Client: My target is a eukaryotic peptidylprolyl isomerase: MGVTRTVVREGAGRTPNAGEVVKAHYTGRLKDSGHEFDSSRDRGKPLTFVIGIGSVIKGWDEGISEMKLGEASTLHVTSDYGYGREGAGPIPPNADLEFDVELVAIGNDAIPGNSSVSTCEAFGIQLCAVQ

My starting design is an antibody Fv: VH: QVQLQESGPGLVKPSETLSLTCAVSGHSVSGNYTWGWIRQPPGRGLEWIGSISYNLNTYTNPSLKSRATISVDTSKNQFSLKLNSVTAADTAVYYCAREKQLPSGFEYWGQGTLVTVSS VL: DIQLTQSPSFLSASVGDRVTIICRASQGIVDLLAWYQQKPGKAPKLLIYAADRLYSGVPSRFSGSGSGTEFTLTISSLQPEDFATYYCQQLASLPWTFGQGTKVEIK

The two are predicted to dock like this:
């Protein structure tokens, strides 16, 4: 199995359909070392992408397609579902990856959140805020 | 290092099929990437023809009215374009490209090949 | 289909100038926009993805901004190798579409 999903916080909404624009917060780490190579939270905004059509790595297309709106999960991605033998930028060849992912919007459906603070938690951090 | 190279006939007669192959080196076509065809008529802009994803689903531009077929040959590490029933309007430089993952964009391009549709 | 309109279609500039190119989308695409540079006889090269992220190996004088329907590509100090045609592309809704291009020439 090239991607497995460990649910950290359940969502309550629907799952995305292929071809929909979604927004997700993520933190990516190399599985073996735990080294963080990228995070949308460091950039202060979620990543926007089209799901289910190959615009993202296979581990994301398959793993995030099963996530409900508002879900926070860890995706465990083998290298063949990630960046494979080639790697990419900070990701070395044949790297297995872990992603902490929070699915925050599917099309026009979104979890509450903008400049307000909420008390949602996952991954040992506060993930969302709504006032 | 990923390299892409288009090949195929430079001249195609109207009503016939344009057939192009993209040879990929430095990476497997059967990997976790999406491969696309883009064309550019002489002196004009770029038009996306279609893409084939890692799960072999194909997506083609509706403007081509189902004339375009994209396929992969894993044994030769190649992907291909067939465009049926060509007219002079299909004269263009044809590029193959690999789509960047997270987030999208076409990051590796072949050098392009001119295909002229003429009697 | 999402149409992208670039402005200007053509501009003349001197080395050292600040150059700004605008891409407008016919409907919202969030930040799913890429910018490419193309020199005559060559394939396009990716410059910017996700509206504002610089592709690896691209000089820092290039930058992108915008979201929704209006996006800009900026070259802070034009260099001789930057004379080219620039294209935007949306990747929010199939079919993927490109702007008509902006040709940047030496004044």

How does it sit?

Consultant: The heavy chain grips the target's I53–K58 stretch: heavy T34, Q101 and S104 hydrogen-bond to its backbone, while heavy L102 lies against V56, I57 and W60. Heavy R98 pairs with the target's E86. Light V30 and L32 cover a strand surface around T48, and light D31 and D52 pair with the target's K45. Numbering is sequential along each chain. The structures are computed, and every verdict rests on prediction rather than measured affinity.

Client: What does heavy Q101W do?

Consultant: It is predicted to diminish binding. Glutamine hydrogen-bonds to the target's backbone at G54, V56 and I57. Tryptophan reaches the target's I57, Y83 and F99 but forfeits those bonds, which the added nonpolar contact apparently cannot replace.

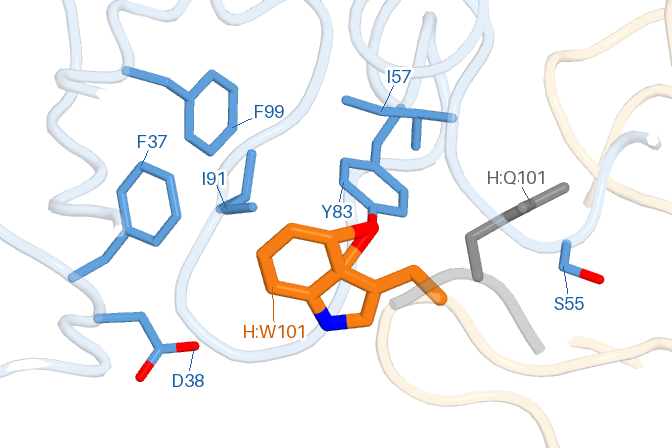
Heavy Q101W near target I57, Y83 and F99, with the old side chain gray, the new one orange and target residues blue. Only one of the repeated predictions is pictured each time, with dashes for its possible hydrogen bonds; the text goes by what most predictions agree on, which may be fewer bonds.

Client: And light V30D?

Consultant: That edit is predicted to be advantageous. Valine simply rests against the target's T48. Aspartate keeps that contact and adds a salt bridge to the target's K23, the likely source of the gain. This becomes the working design.

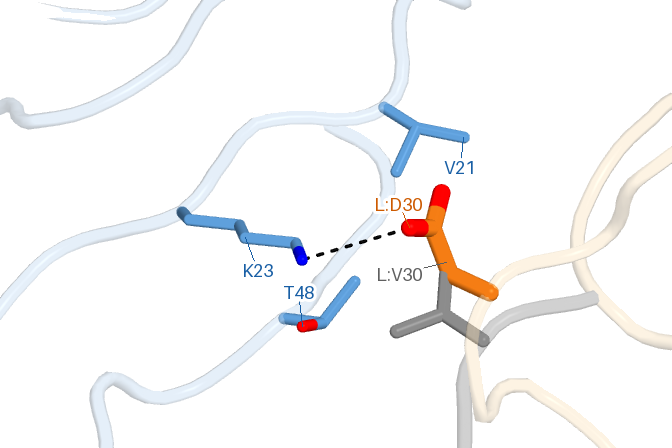
Light V30D with target V21, K23 and T48.

Client: What about light L32S?

Consultant: The design is far less likely to bind, by the model, and no reliable pose emerges. Leucine covers the target's V21 and T48; serine is probably too small and polar to do so.

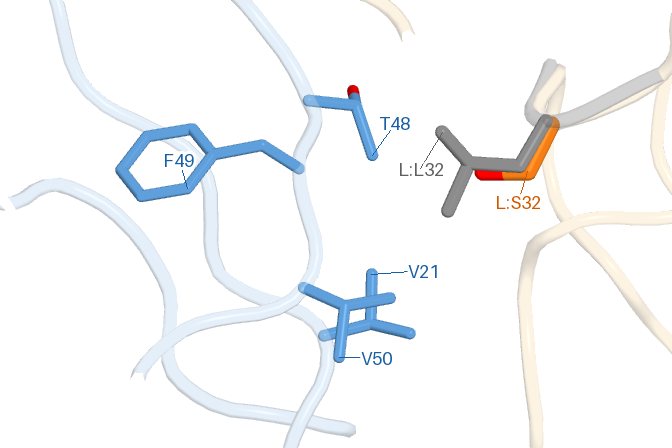
Light L32S, laid onto the earlier pose, with target V21, T48 and F49.

Client: How does heavy Y59W fare?

Consultant: It is predicted to be damaging. Both rings lean on the target's I53, but with tryptophan, light L94 loses its own contact there. The larger ring may fit this shared site less well.

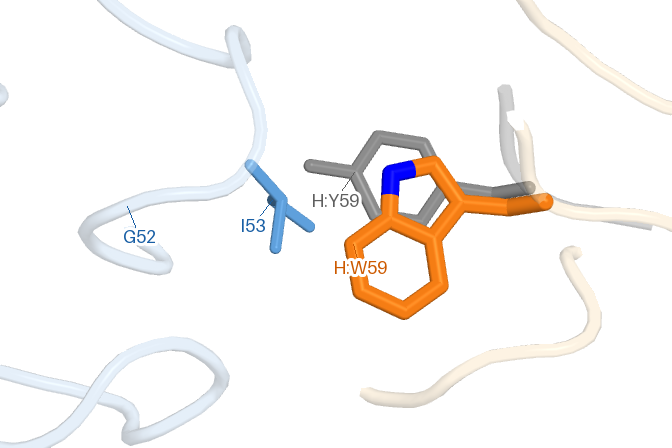
Heavy Y59W with target G52 and I53.

Client: Suppose we try heavy Y33K + light L32I?

Consultant: The pair is predicted to diminish binding. Heavy position 33 only grazes the target's Y83 either way, while isoleucine retains the target's V21 and T48 and adds F49. Light L94 slips off I53, but heavy R98 and Y108 gain bonds to E86. These contacts do not clearly explain the decline.

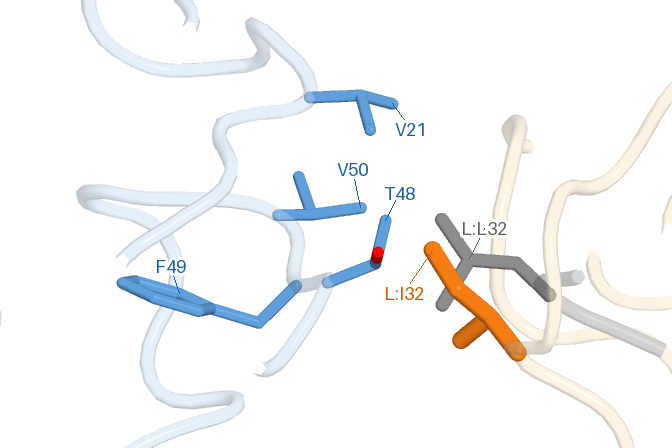
Light L32I with target V21, T48 and F49.

Client: And heavy S28R + light L32Q?

Consultant: Together they are predicted to be severely damaging, leaving the pose uncertain. Previously, heavy S28 bonds through its backbone to the target's E86, and light L32 covers V21 and T48. Another polar replacement for that leucine is suspect, though the arginine could contribute.

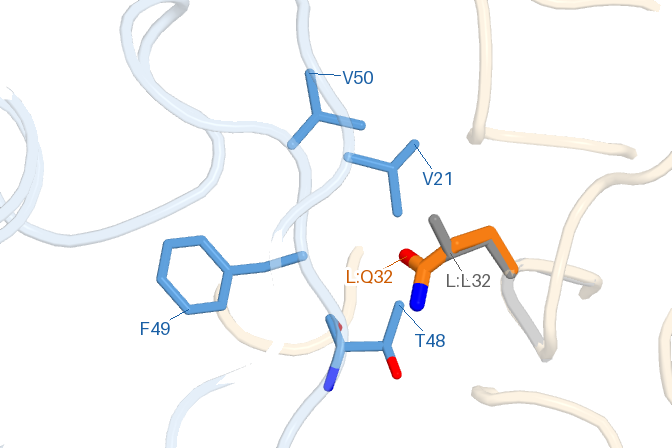
Light L32Q, laid onto the earlier pose, with target V21, T48 and F49.

Client: What happens with heavy S53D?

Consultant: It is predicted to boost binding, and joins the working design. Serine and aspartate both just brush the target's I53 and G54, but nearby heavy N55 gains a hydrogen bond to the target's K58. The benefit may be indirect, through loop shape or attraction to that lysine.

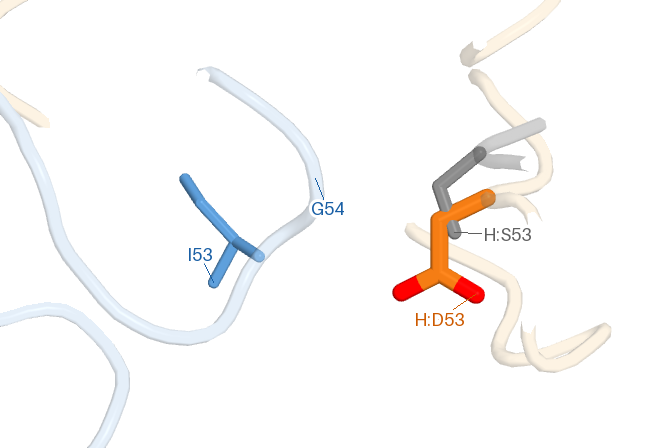
Heavy S53D with target I53 and G54.

Client: What about light D30G?

Consultant: Predicted binding diminishes sharply. Glycine gives up both the salt bridge to the target's K23 and the contact with T48, and may also loosen the loop. Light L32 picks up the target's F49, evidently too little to compensate.

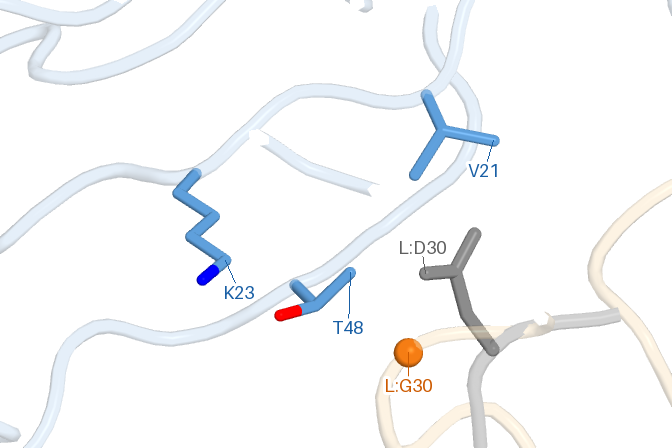
Light D30G with target V21, K23 and T48.

Client: How about heavy L102R?

Consultant: It is predicted to be tolerated, with no real gain, so leucine stays. Arginine keeps the target's V56 and W60, trades I57 for L47, and forms a salt bridge with D38. Its long stem seems to stand in for leucine, while losses elsewhere, including heavy N55's bond to K58, may offset the new pairing.

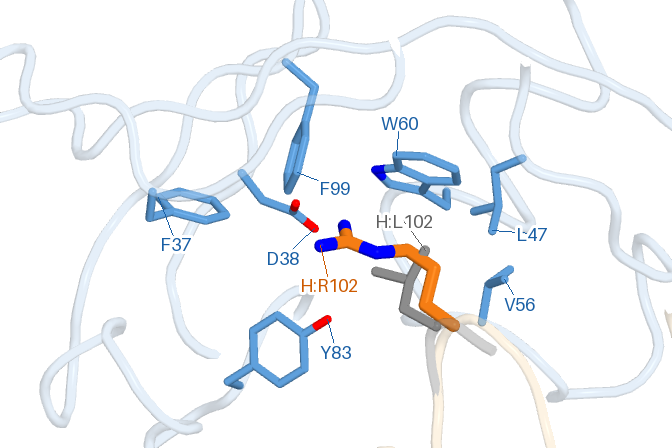
Heavy L102R with target D38, L47, V56 and W60.

Client: And heavy P103R?

Consultant: By the model, this design is much less likely to bind, and it cannot be placed with confidence. Proline sits against the target's L47 and restricts the backbone of CDR-H3. A long, charged side chain plausibly upsets both the fit and the loop's shape.

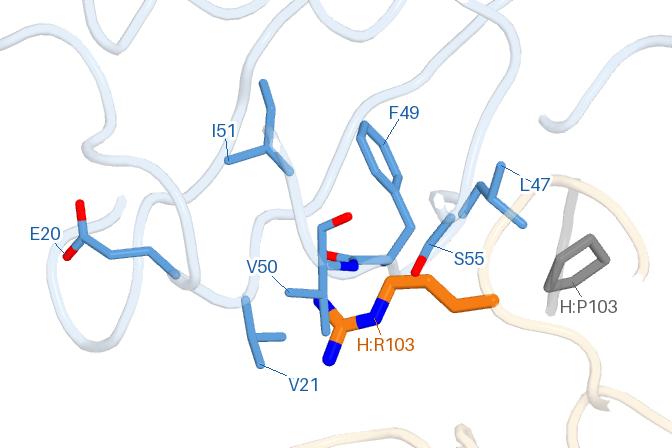
Heavy P103R, laid onto the earlier pose, with target L47, F49 and S55.

Client: What comes of heavy D53F + Y108R?

Consultant: The combination is predicted to be very damaging. Phenylalanine presses on the target's I53, G54 and S55, where aspartate hardly reaches; heavy position 108 makes no lasting contact before or after. Heavy H27, Y54 and N55 lose hydrogen bonds to the target. Crowding by the ring is plausible, but neither edit is isolated.

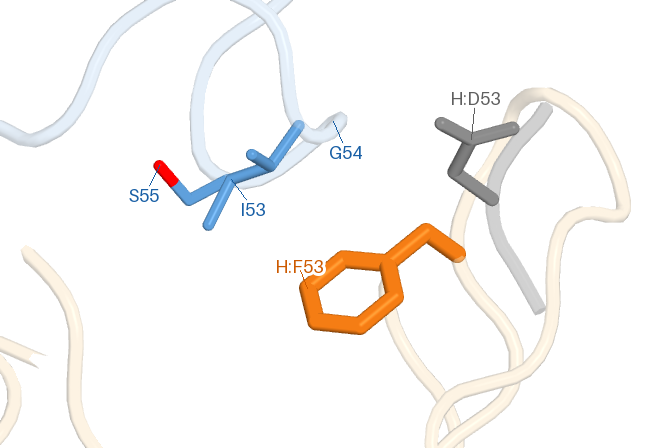
Heavy D53F with target I53, G54 and S55.

Client: And heavy Y54F + light D52S?

Consultant: These are predicted to be tolerated, leaving the working design unchanged. Phenylalanine loses tyrosine's hydrogen bonds to the target's D61 and V56 backbone, yet still lies along G54, I57 and K58. Serine drops what is by now a faint contact with the target's K45. The ring appears to matter more than its hydroxyl.

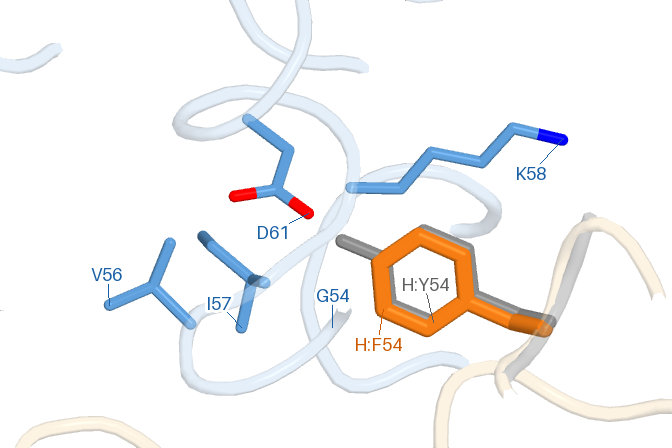
Heavy Y54F with target G54, V56, I57, K58 and D61.

Client: What does heavy Y59P do?

Consultant: The model makes it less likely to bind. Proline loses tyrosine's contact with the target's I53, and light L94 lets go of that residue too. Leaving this nonpolar side chain less covered probably costs more than new bonds from heavy E99 and L102 to S55 return.

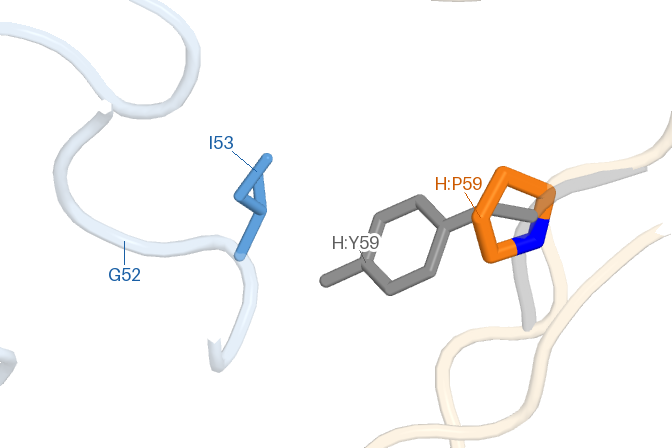
Heavy Y59P with target G52 and I53.

Client: How about heavy Y33K + Y54F?

Consultant: This pair is predicted to be advantageous, and both edits enter the working design. Lysine, like the tyrosine before it, skims the target's Y83 and E86, though its charge may suit that glutamate. Phenylalanine keeps the ring contacts without the hydroxyl's bonds, and heavy L102 gains a backbone bond to the target's S55. Neither edit is tested alone, so the credit cannot be divided.

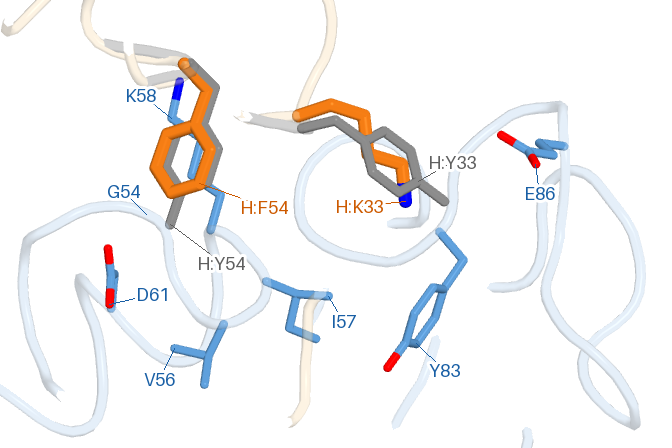
Heavy Y33K + Y54F with target G54, K58, D61, Y83 and E86.

Client: And heavy F54L + light D30G?

Consultant: They are predicted to diminish binding greatly, with no dependable pose. The edits remove the ring lying along the target's G54, I57, K58 and D61, and the aspartate paired with K23. Light D30G is already very damaging alone in the predictions, so the leucine's effect remains unknown.

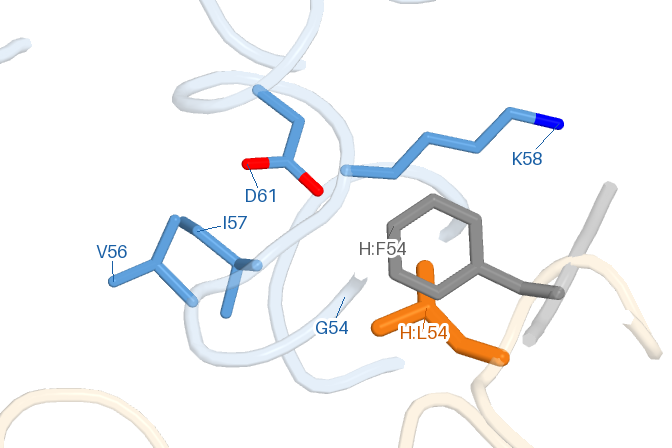
Heavy F54L with target G54, I57, K58 and D61.

Client: What about light L32I by itself?

Consultant: It is predicted to be tolerated but no better, so leucine remains. Isoleucine keeps the target's V21 and T48 and adds F49, while heavy Q101 loses its bond to the V56 backbone. A similarly sized nonpolar side chain seems sufficient here.

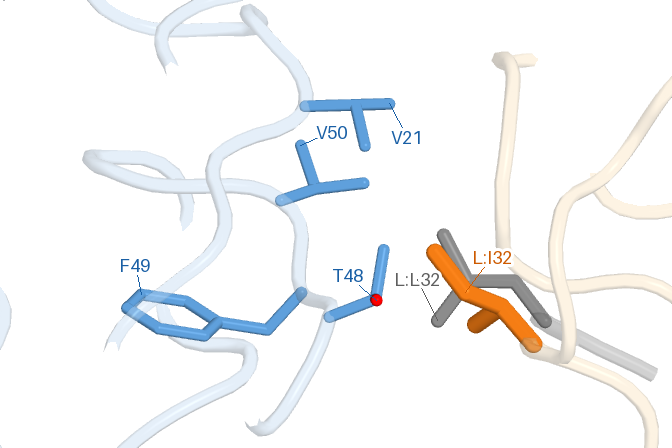
Light L32I with target V21, T48, F49 and V50.

Client: Which design is best overall?

Consultant: The one carrying heavy Y33K + S53D + Y54F and light V30D. By the model, it is far more likely to bind than the start, with a confidently predicted interface. Its sequence is: VH: QVQLQESGPGLVKPSETLSLTCAVSGHSVSGNKTWGWIRQPPGRGLEWIGSIDFNLNTYTNPSLKSRATISVDTSKNQFSLKLNSVTAADTAVYYCAREKQLPSGFEYWGQGTLVTVSS VL: DIQLTQSPSFLSASVGDRVTIICRASQGIDDLLAWYQQKPGKAPKLLIYAADRLYSGVPSRFSGSGSGTEFTLTISSLQPEDFATYYCQQLASLPWTFGQGTKVEIK

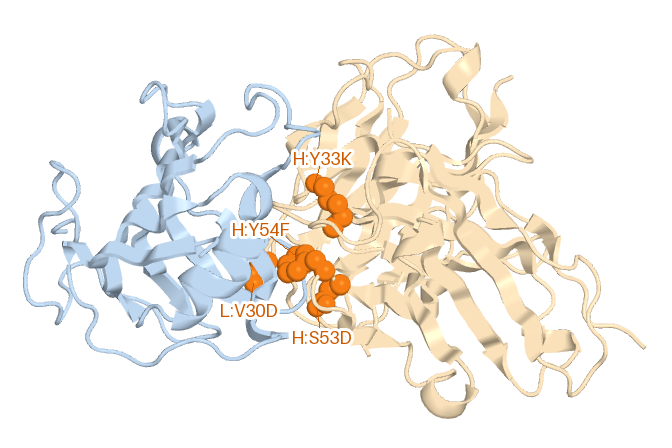
The final complex, with the target pale blue, the binder pale orange and side chains that differ from the start as orange spheres.

Client: So what does this target want from a binder?

Consultant: The predictions favor a close fit around its I53–K58 stretch: glutamine at heavy 101 to bond with the backbone, tyrosine at heavy 59 against I53, and aspartate at heavy 53. Heavy 54 does well with an aromatic ring, here phenylalanine alongside lysine at heavy 33. Heavy 102 accepts leucine or arginine against V56 and W60, while heavy 103 favors proline against L47. On the target's strand surface, they favor aspartate at light 30 for K23, and leucine or isoleucine at light 32 over V21 and T48.

They disfavor a small polar residue at light 32, glycine at light 30, arginine at heavy 103, proline at heavy 59, and tryptophan at heavy 59 or 101. Extra bulk is not rewarded here, whereas a well-placed opposite charge that preserves existing contacts can be.